# A minibinder for a ribosomal protein acetyltransferase

The surface covered by the binder spans strands, loops and a helical stretch of the [ribosomal protein bS18]-alanine N-acetyltransferase from Colwelliaceae, mixing charged, aromatic and aliphatic side chains. A 64-residue minibinder was altered one swap at a time, each made on the current lead, the best design up to that step. All structures and binding outcomes were computational estimates, and none was measured.

Target sequence: MSKPCLQNFSKSDAETIYAIETASNPFPWSKKTLLSCIGGRYITRQLTVNDVVVGFYVGDLVIDEFTLMEICVHPESQGKGYGQLLLTDFLAMAKQKQVVTCHLEVRSKNIAAQMLYMKNGFIQVHRRTGYYPAAIGYEDAIVMSLSL

Starting binder: MRELTPREKRIAEAIRSLLAFLREHRGEKGSPPFLRTKPRLFRLLRRFERFYRERWGEEAEEFR

Folding the sequences together gives this model.
């Protein structure tokens, strides 16, 4: 029986987390940047199934605002509701930390992720022109927030 | 200028931390963490500035 588990990850997990980042994101973070977002104000959580890490998120907690900086599910593990589990944990952590507002940005063409966020109460509050690099030119970001 | 409350001290430290992050990673300006940190910094600067203006303005009325 698979038992999904959410737990903190640390810099010692960076190789495993970076492998998922590069497998799932066509414009991945550098490893240096990933390492700098572990510890301190960051909340970093991994999802394991049968002790195998299948996804993670990085949250940045600043005062009473909590930003979803990155959320990934390994491509071979997608389509199993793990993105929802990670987001549910992110929101539970926000409530535990008495966060007032959650923030994120998502590619304008990533409709599936936008729908997932809207299903969980996020609303679009802004659009940033040319925010993301793309294979050809740039892609807008949809800025979303959730008031708790 | 009056002494900062504990909350205000945390806000100031957060701003300093976000600025340090941006300075350290300016070689990766196109990276999502860099791009996401800028708006967060400016939201805090606006919140912090408004908070101090509101408090300082009230306090300043006593000294006019």
């Amino acid at each position: 029986m698979s038992k999904p588990c959410l737990q903190n990850f640390s810099k010692s997990d960076a190789e495993t987390i970076y492998a998922i980042e590069t497998a799932s994101n066509p414009f991945p973070w550098s490893k240096k940047t990933l390492l700098s977002c572990i510890g301190g104000r960051y909340i970093t959580r991994q999802l394991t199934v049968n002790d195998v890490v299948v996804g993670f998120y990085v949250g940045d907690l600043v005062i009473d605002e909590f930003t979803l900086m990155e959320i990934c599910v390994h491509p071979e593990s997608q389509g199993k509701g793990y993105g929802q589990l990670l987001l549910t944990d992110f929101l539970a952590m926000a409530k535990q930390k008495q966060v007032v507002t959650c923030h994120l940005e998502v590619r304008s063409k990533n409709i599936a992720a936008q729908m997932l966020y809207m299903k969980n109460g996020f609303i679009q509050v802004h659009r940033r022109t040319g925010y993301y690099p793309a294979a050809i030119g740039y892609e807008d970001a949809i800025v979303m927030s959730l008031s708790l | 200028m009056r002494e900062l409350t504990p909350r205000e001290k945390r806000i100031a430290e957060a701003i300093r931390s976000l600025l340090a992050f941006l300075r350290e990673h300016r070689g990766e300006k196109g990276s999502p963490p860099f791009l996401r940190t800028k708006p967060r910094l400016f939201r805090l600067l606006r919140r912090f500035e408004r908070f101090y203006r509101e408090r300082w303005g009230e306090e300043a009325e006593e000294f006019r």

## 1. R36H

Histidine replaced Arg36 in the binder's second helix. The starting design had no reliable placement on the target, so its contacts could not be assigned. Predicted binding was essentially unchanged, and the swap was set aside. His36 lay against target Met69, Glu105 and Tyr131, without evident benefit.

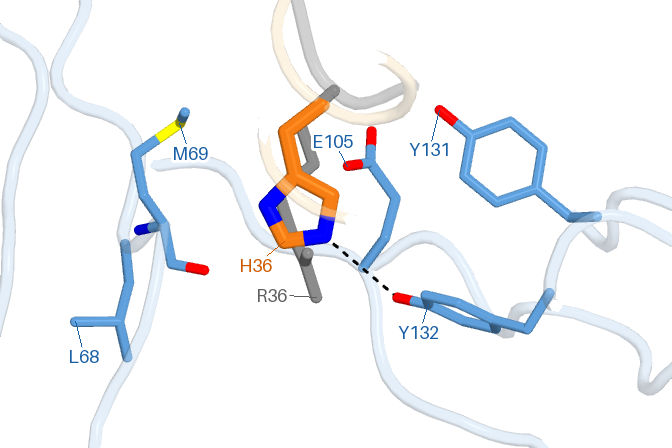
R36H is shown with the old side chain in gray, the new one in orange and target residues, including Met69, Glu105 and Tyr131, in blue. Throughout, dashed lines are the polar contacts of just the one model drawn; the text follows the consensus of the predictions, so the two can differ.

## 2. L18S

Leu18, in the binder's first helix and without known partners, became serine. This was predicted to weaken binding, so leucine stayed. The variant also lacked a dependable orientation, though losing nonpolar bulk or helix stability may have mattered.

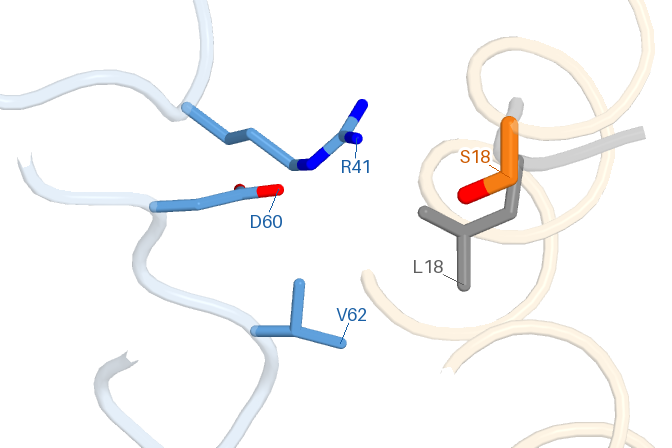
L18S is shown with target Arg41, Asp60 and Val62.

## 3. R36K

Lysine took the place of binder Arg36, keeping the positive charge on a smaller end group. The predicted effect was neutral, and arginine was retained. How the binder sat remained unresolved.

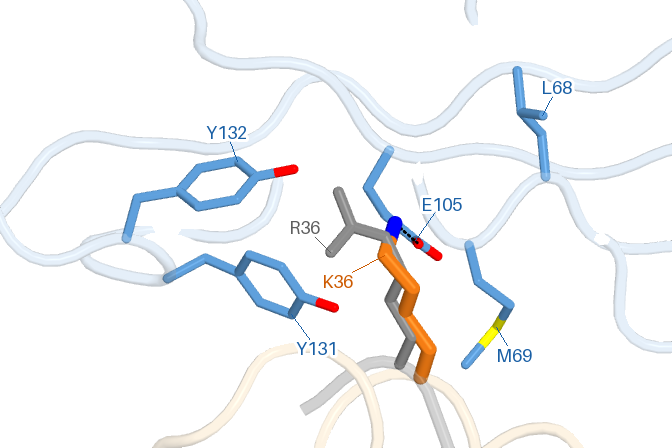
R36K appears beside target Met69, Glu105 and Tyr132.

## 4. E28S

Glu28, in the loop between the binder's helices, was shortened to serine. A predicted loss followed, and the swap was dropped. Serine lacks glutamate's reach and charge, but there was no trustworthy complex to show whether either was responsible.

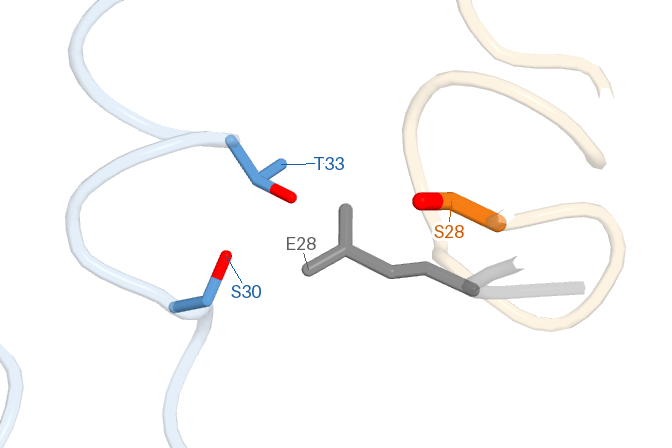
E28S is drawn with target Ser30 and Thr33.

## 5. R7I

Near the start of the binder's first helix, charged Arg7 became nonpolar isoleucine. Predicted binding held level and the placement stayed uncertain, so the starting design remained the current lead.

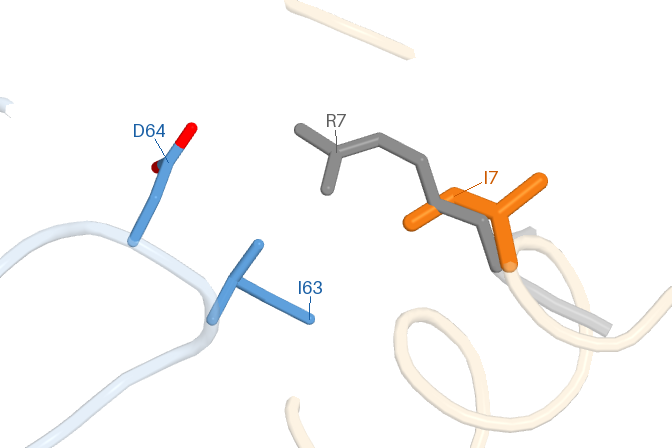
R7I is shown with target Ile63 and Asp64.

## 6. R36F

Binder Arg36 was exchanged for phenylalanine, an uncharged aromatic residue. There was neither a predicted gain nor a loss, and the swap was not kept. The ring did not settle the binder's orientation.

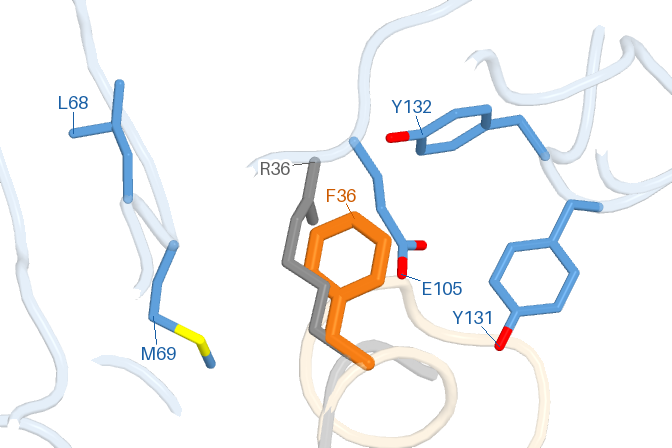
R36F appears with target Met69, Tyr131 and Tyr132.

## 7. R43V

Valine replaced Arg43 in the binder's second helix. The predicted effect was negative, and arginine stayed. No contacts could be trusted, but the lost charge and valine's poor fit to helices were both plausible causes.

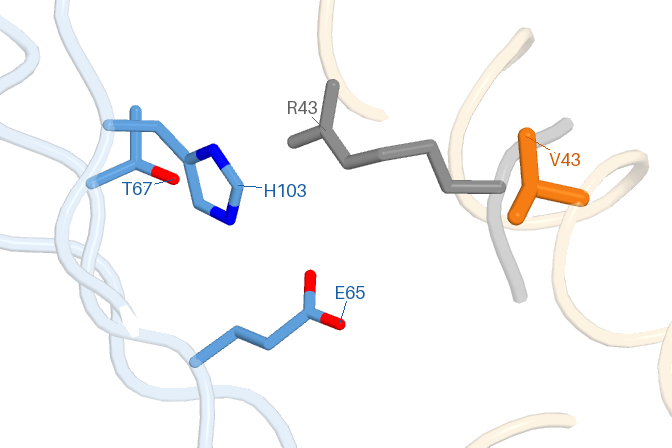
R43V is drawn with target Glu65, Thr67 and His103.

## 8. I11L

Ile11, in the binder's first helix, became its isomer leucine. The swap was predicted to weaken binding and was discarded. Moving the side-chain branch may have disturbed packing, although neither design was placed well enough to tell.

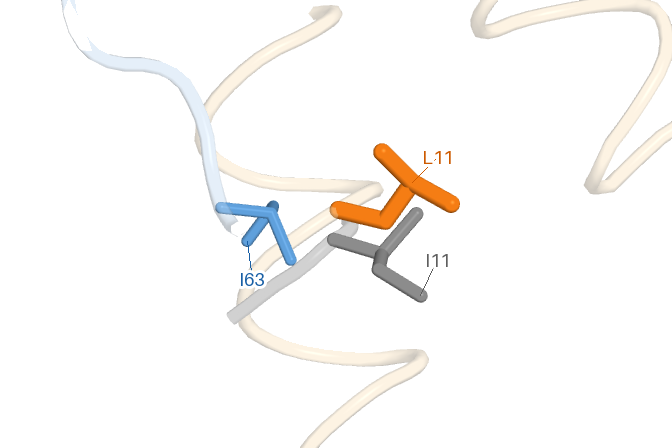
I11L is shown with target Ile63.

## 9. P39T

Threonine replaced Pro39, a residue of the binder's second helix with no assignable contacts. The result was a large predicted gain, and this variant became the current lead.

The binder now had a credible placement, yet Thr39 only grazed target Arg128, too little to explain the gain. Proline lacks a backbone amide hydrogen and interrupts helical hydrogen bonding, so its removal probably helped the helix present neighboring side chains to the target.

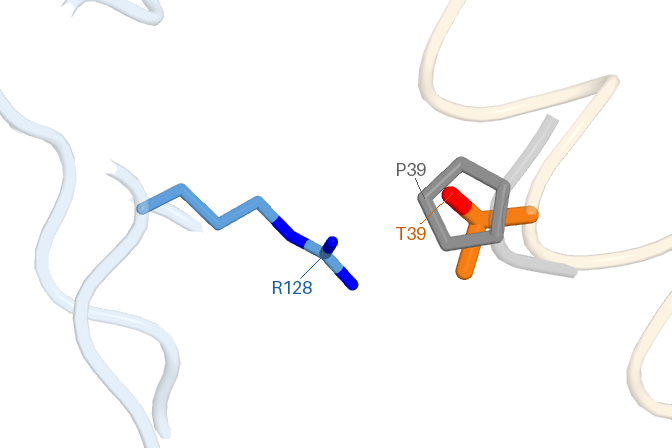
P39T appears beside target Arg128.

## 10. P33Y

Pro33, near the beginning of the binder's second helix, rested on target Trp29 and Thr33 before it was changed to tyrosine. The swap was predicted to weaken binding greatly, so proline was kept.

Tyr33 touched the same residues, and binder Arg40 gained packing against target Thr67. However, binder Phe21 lost contact with target Ser36, while target Lys32 lost both its backbone hydrogen bond with binder Glu24 and its packing with binder His25. The larger ring may have levered the first helix away from the target.

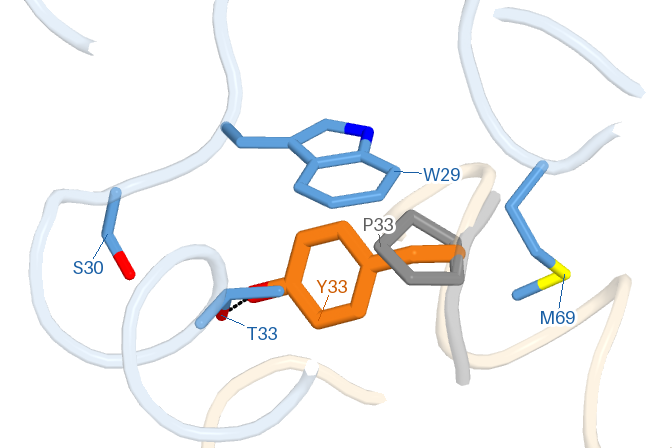
P33Y is drawn with target Trp29, Ser30, Thr33 and Met69.

## 11. P32A

The adjacent binder residue, Pro32, which lay against target Tyr132, became alanine. The predicted effect was positive, and the swap joined P39T in the current lead.

Ala32 merely brushed Tyr132, but binder Leu35 gained a backbone hydrogen bond to target Tyr131, and binder Arg40 settled against target Thr67. Relaxing the start of the helix may have improved its overall seating, though neither new contact was shown to be the cause.

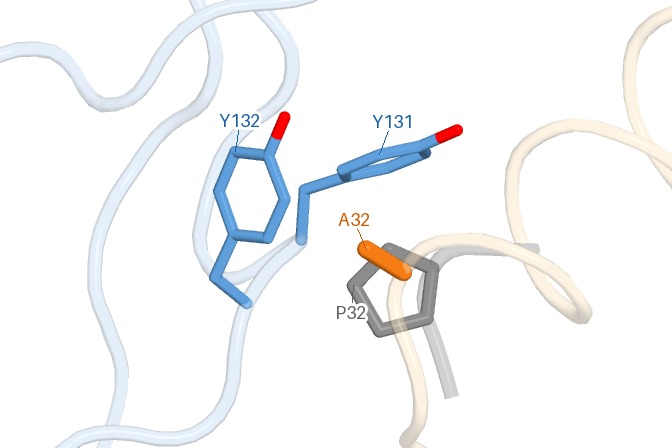
P32A is shown with target Tyr131 and Tyr132.

## 12. R40I

Isoleucine replaced Arg40 in the binder's second helix. The arginine had hydrogen-bonded to target Thr67, lain against Thr67 and His103, and formed a salt bridge with Glu105. The swap was predicted to strengthen binding and was carried forward.

Ile40 nestled against target Asp60, Val62 and Thr67, while binder Phe48 lost contact with target Ile63. A compact nonpolar side chain probably suited this strand surface because it could cover the valine and threonine methyl groups without the cost of desolvating and immobilizing an arginine.

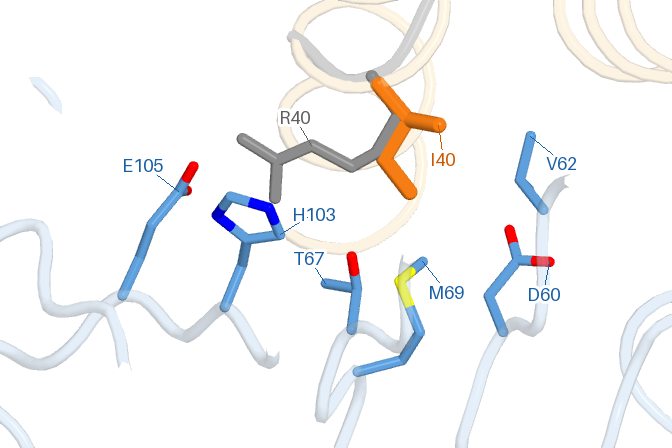
R40I appears among target Asp60, Val62, Thr67, His103 and Glu105.

## 13. T37I

Thr37, in the binder's second helix, made glancing contact with target Arg41 and Met69 and was changed to isoleucine. Predicted binding scarcely moved, and threonine stayed. Ile37 pressed against Met69, a chemically reasonable pairing that apparently added little.

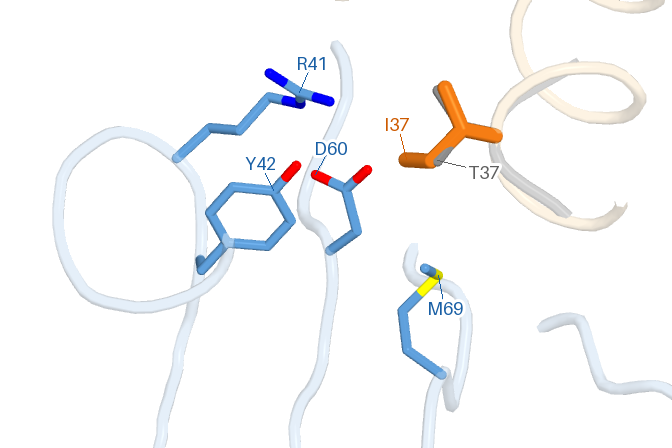
T37I is drawn with target Arg41, Tyr42, Asp60 and Met69.

## 14. R26E

Binder Arg26, a loop residue with no lasting target contact, became glutamate. The predicted effect was neutral, leaving the current lead in place. Glu26 found no regular partner either, which probably explained why reversing the charge was tolerated.

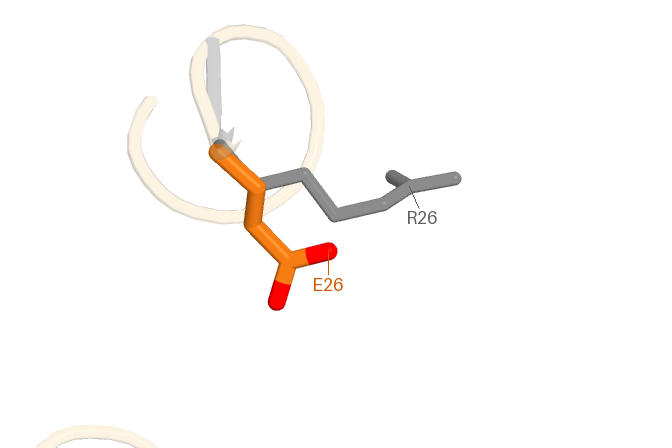
R26E is shown with no target residue near enough to draw.

## 15. R36D

Aspartate replaced binder Arg36. In the current lead, this arginine hydrogen-bonded to target Tyr132 and to the backbone of Met69 and Glu105, rested on Met69, and formed a salt bridge with Glu105. Predicted binding was about the same, and the swap was not adopted.

Asp36 gave up that network and put a negative charge near target Glu105. The contacts did not explain why this carried no predicted cost.

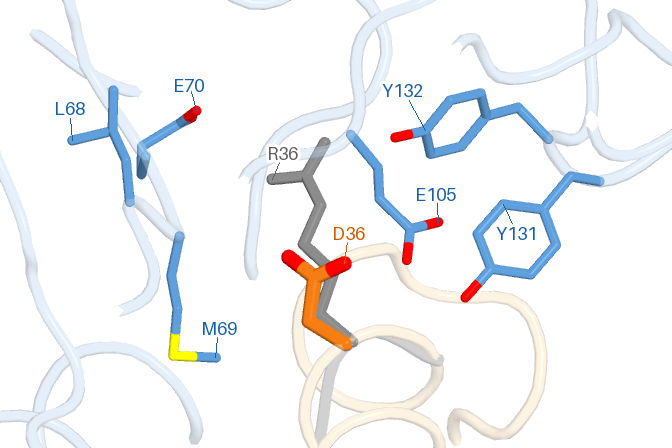
R36D appears with target Met69, Glu70, Glu105 and Tyr132.

## 16. E3P

Glu3, in the binder's N-terminal loop and without a consistent target partner, became proline. No appreciable change in binding was predicted, so glutamate remained. Pro3 likewise made no sustained contact, suggesting that the position lay outside the interface.

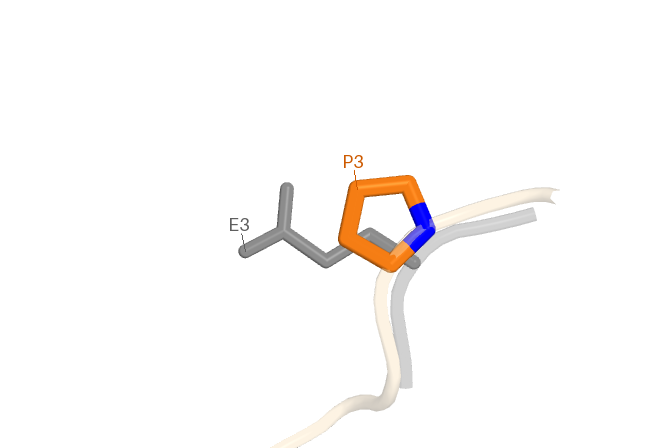
E3P is shown with no target residue within drawing range.

## 17. L35G

Glycine replaced Leu35 in the binder's second helix, where leucine had packed against target Tyr131 and made a backbone hydrogen bond to it. The predicted effect was negligible, and leucine was kept. Gly35 only skimmed Tyr131, implying that those contacts were dispensable in this design.

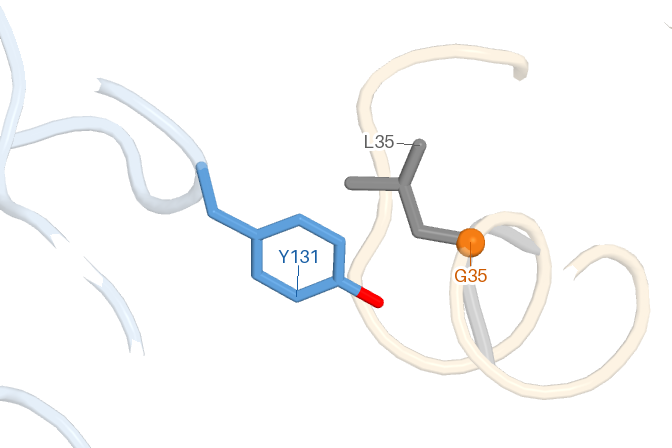
L35G is drawn with target Tyr131.

## The resulting design

The best design was P32A/P39T/R40I, with a large predicted gain over the start and a confidently modelled interface.

Final binder: MRELTPREKRIAEAIRSLLAFLREHRGEKGSAPFLRTKTILFRLLRRFERFYRERWGEEAEEFR

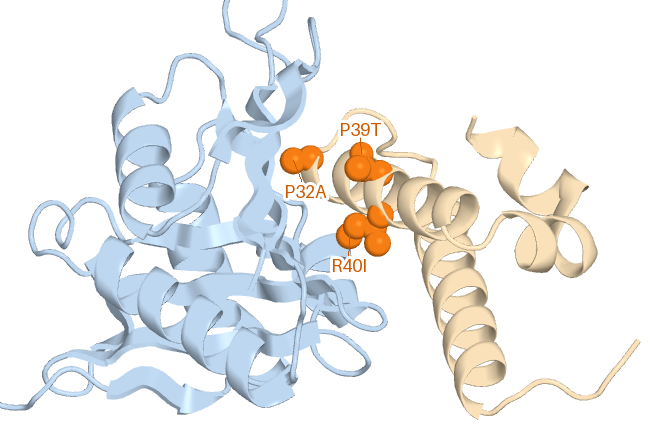
The final complex shows the target in pale blue and the binder in pale orange, with side chains that differ from the start as orange spheres.

## What the target wants from a binder

The predictions favored a second helix with alanine at binder position 32 and, above all, threonine at 39 in place of proline, probably for conformational reasons. Removing proline was not a universal rule: Pro33, against target Trp29 and Thr33, was strongly preferred to bulky tyrosine.

On the target's strands, the models favored a branched nonpolar residue at binder position 40, over target Val62 and Thr67. Positive charge suited the acidic edge nearby, where binder Arg43 paired with target Glu65, and binder Arg47 with Asp64 and Glu65. Of these two arginines, only Arg43 was tested.

The first helix and following loop completed the modelled interface. Binder Ala14, Leu18 and Phe21 offered nonpolar surfaces to target Ile63, Arg41 and the Ser36–Cys37 pair, respectively. Binder Ser17 hydrogen-bonded to target Arg41, while binder Glu24, His25 and Glu28 made polar contacts along target Ser30, Lys32, Thr33 and Ser36.

The predictions argued against serine at binder positions 18 or 28, valine at 43 and leucine at 11, although those swaps were tried before the binder had a reliable placement. Position 36 tolerated every replacement tried despite its rich network in the final complex, so contacts alone were an uncertain guide to predicted binding.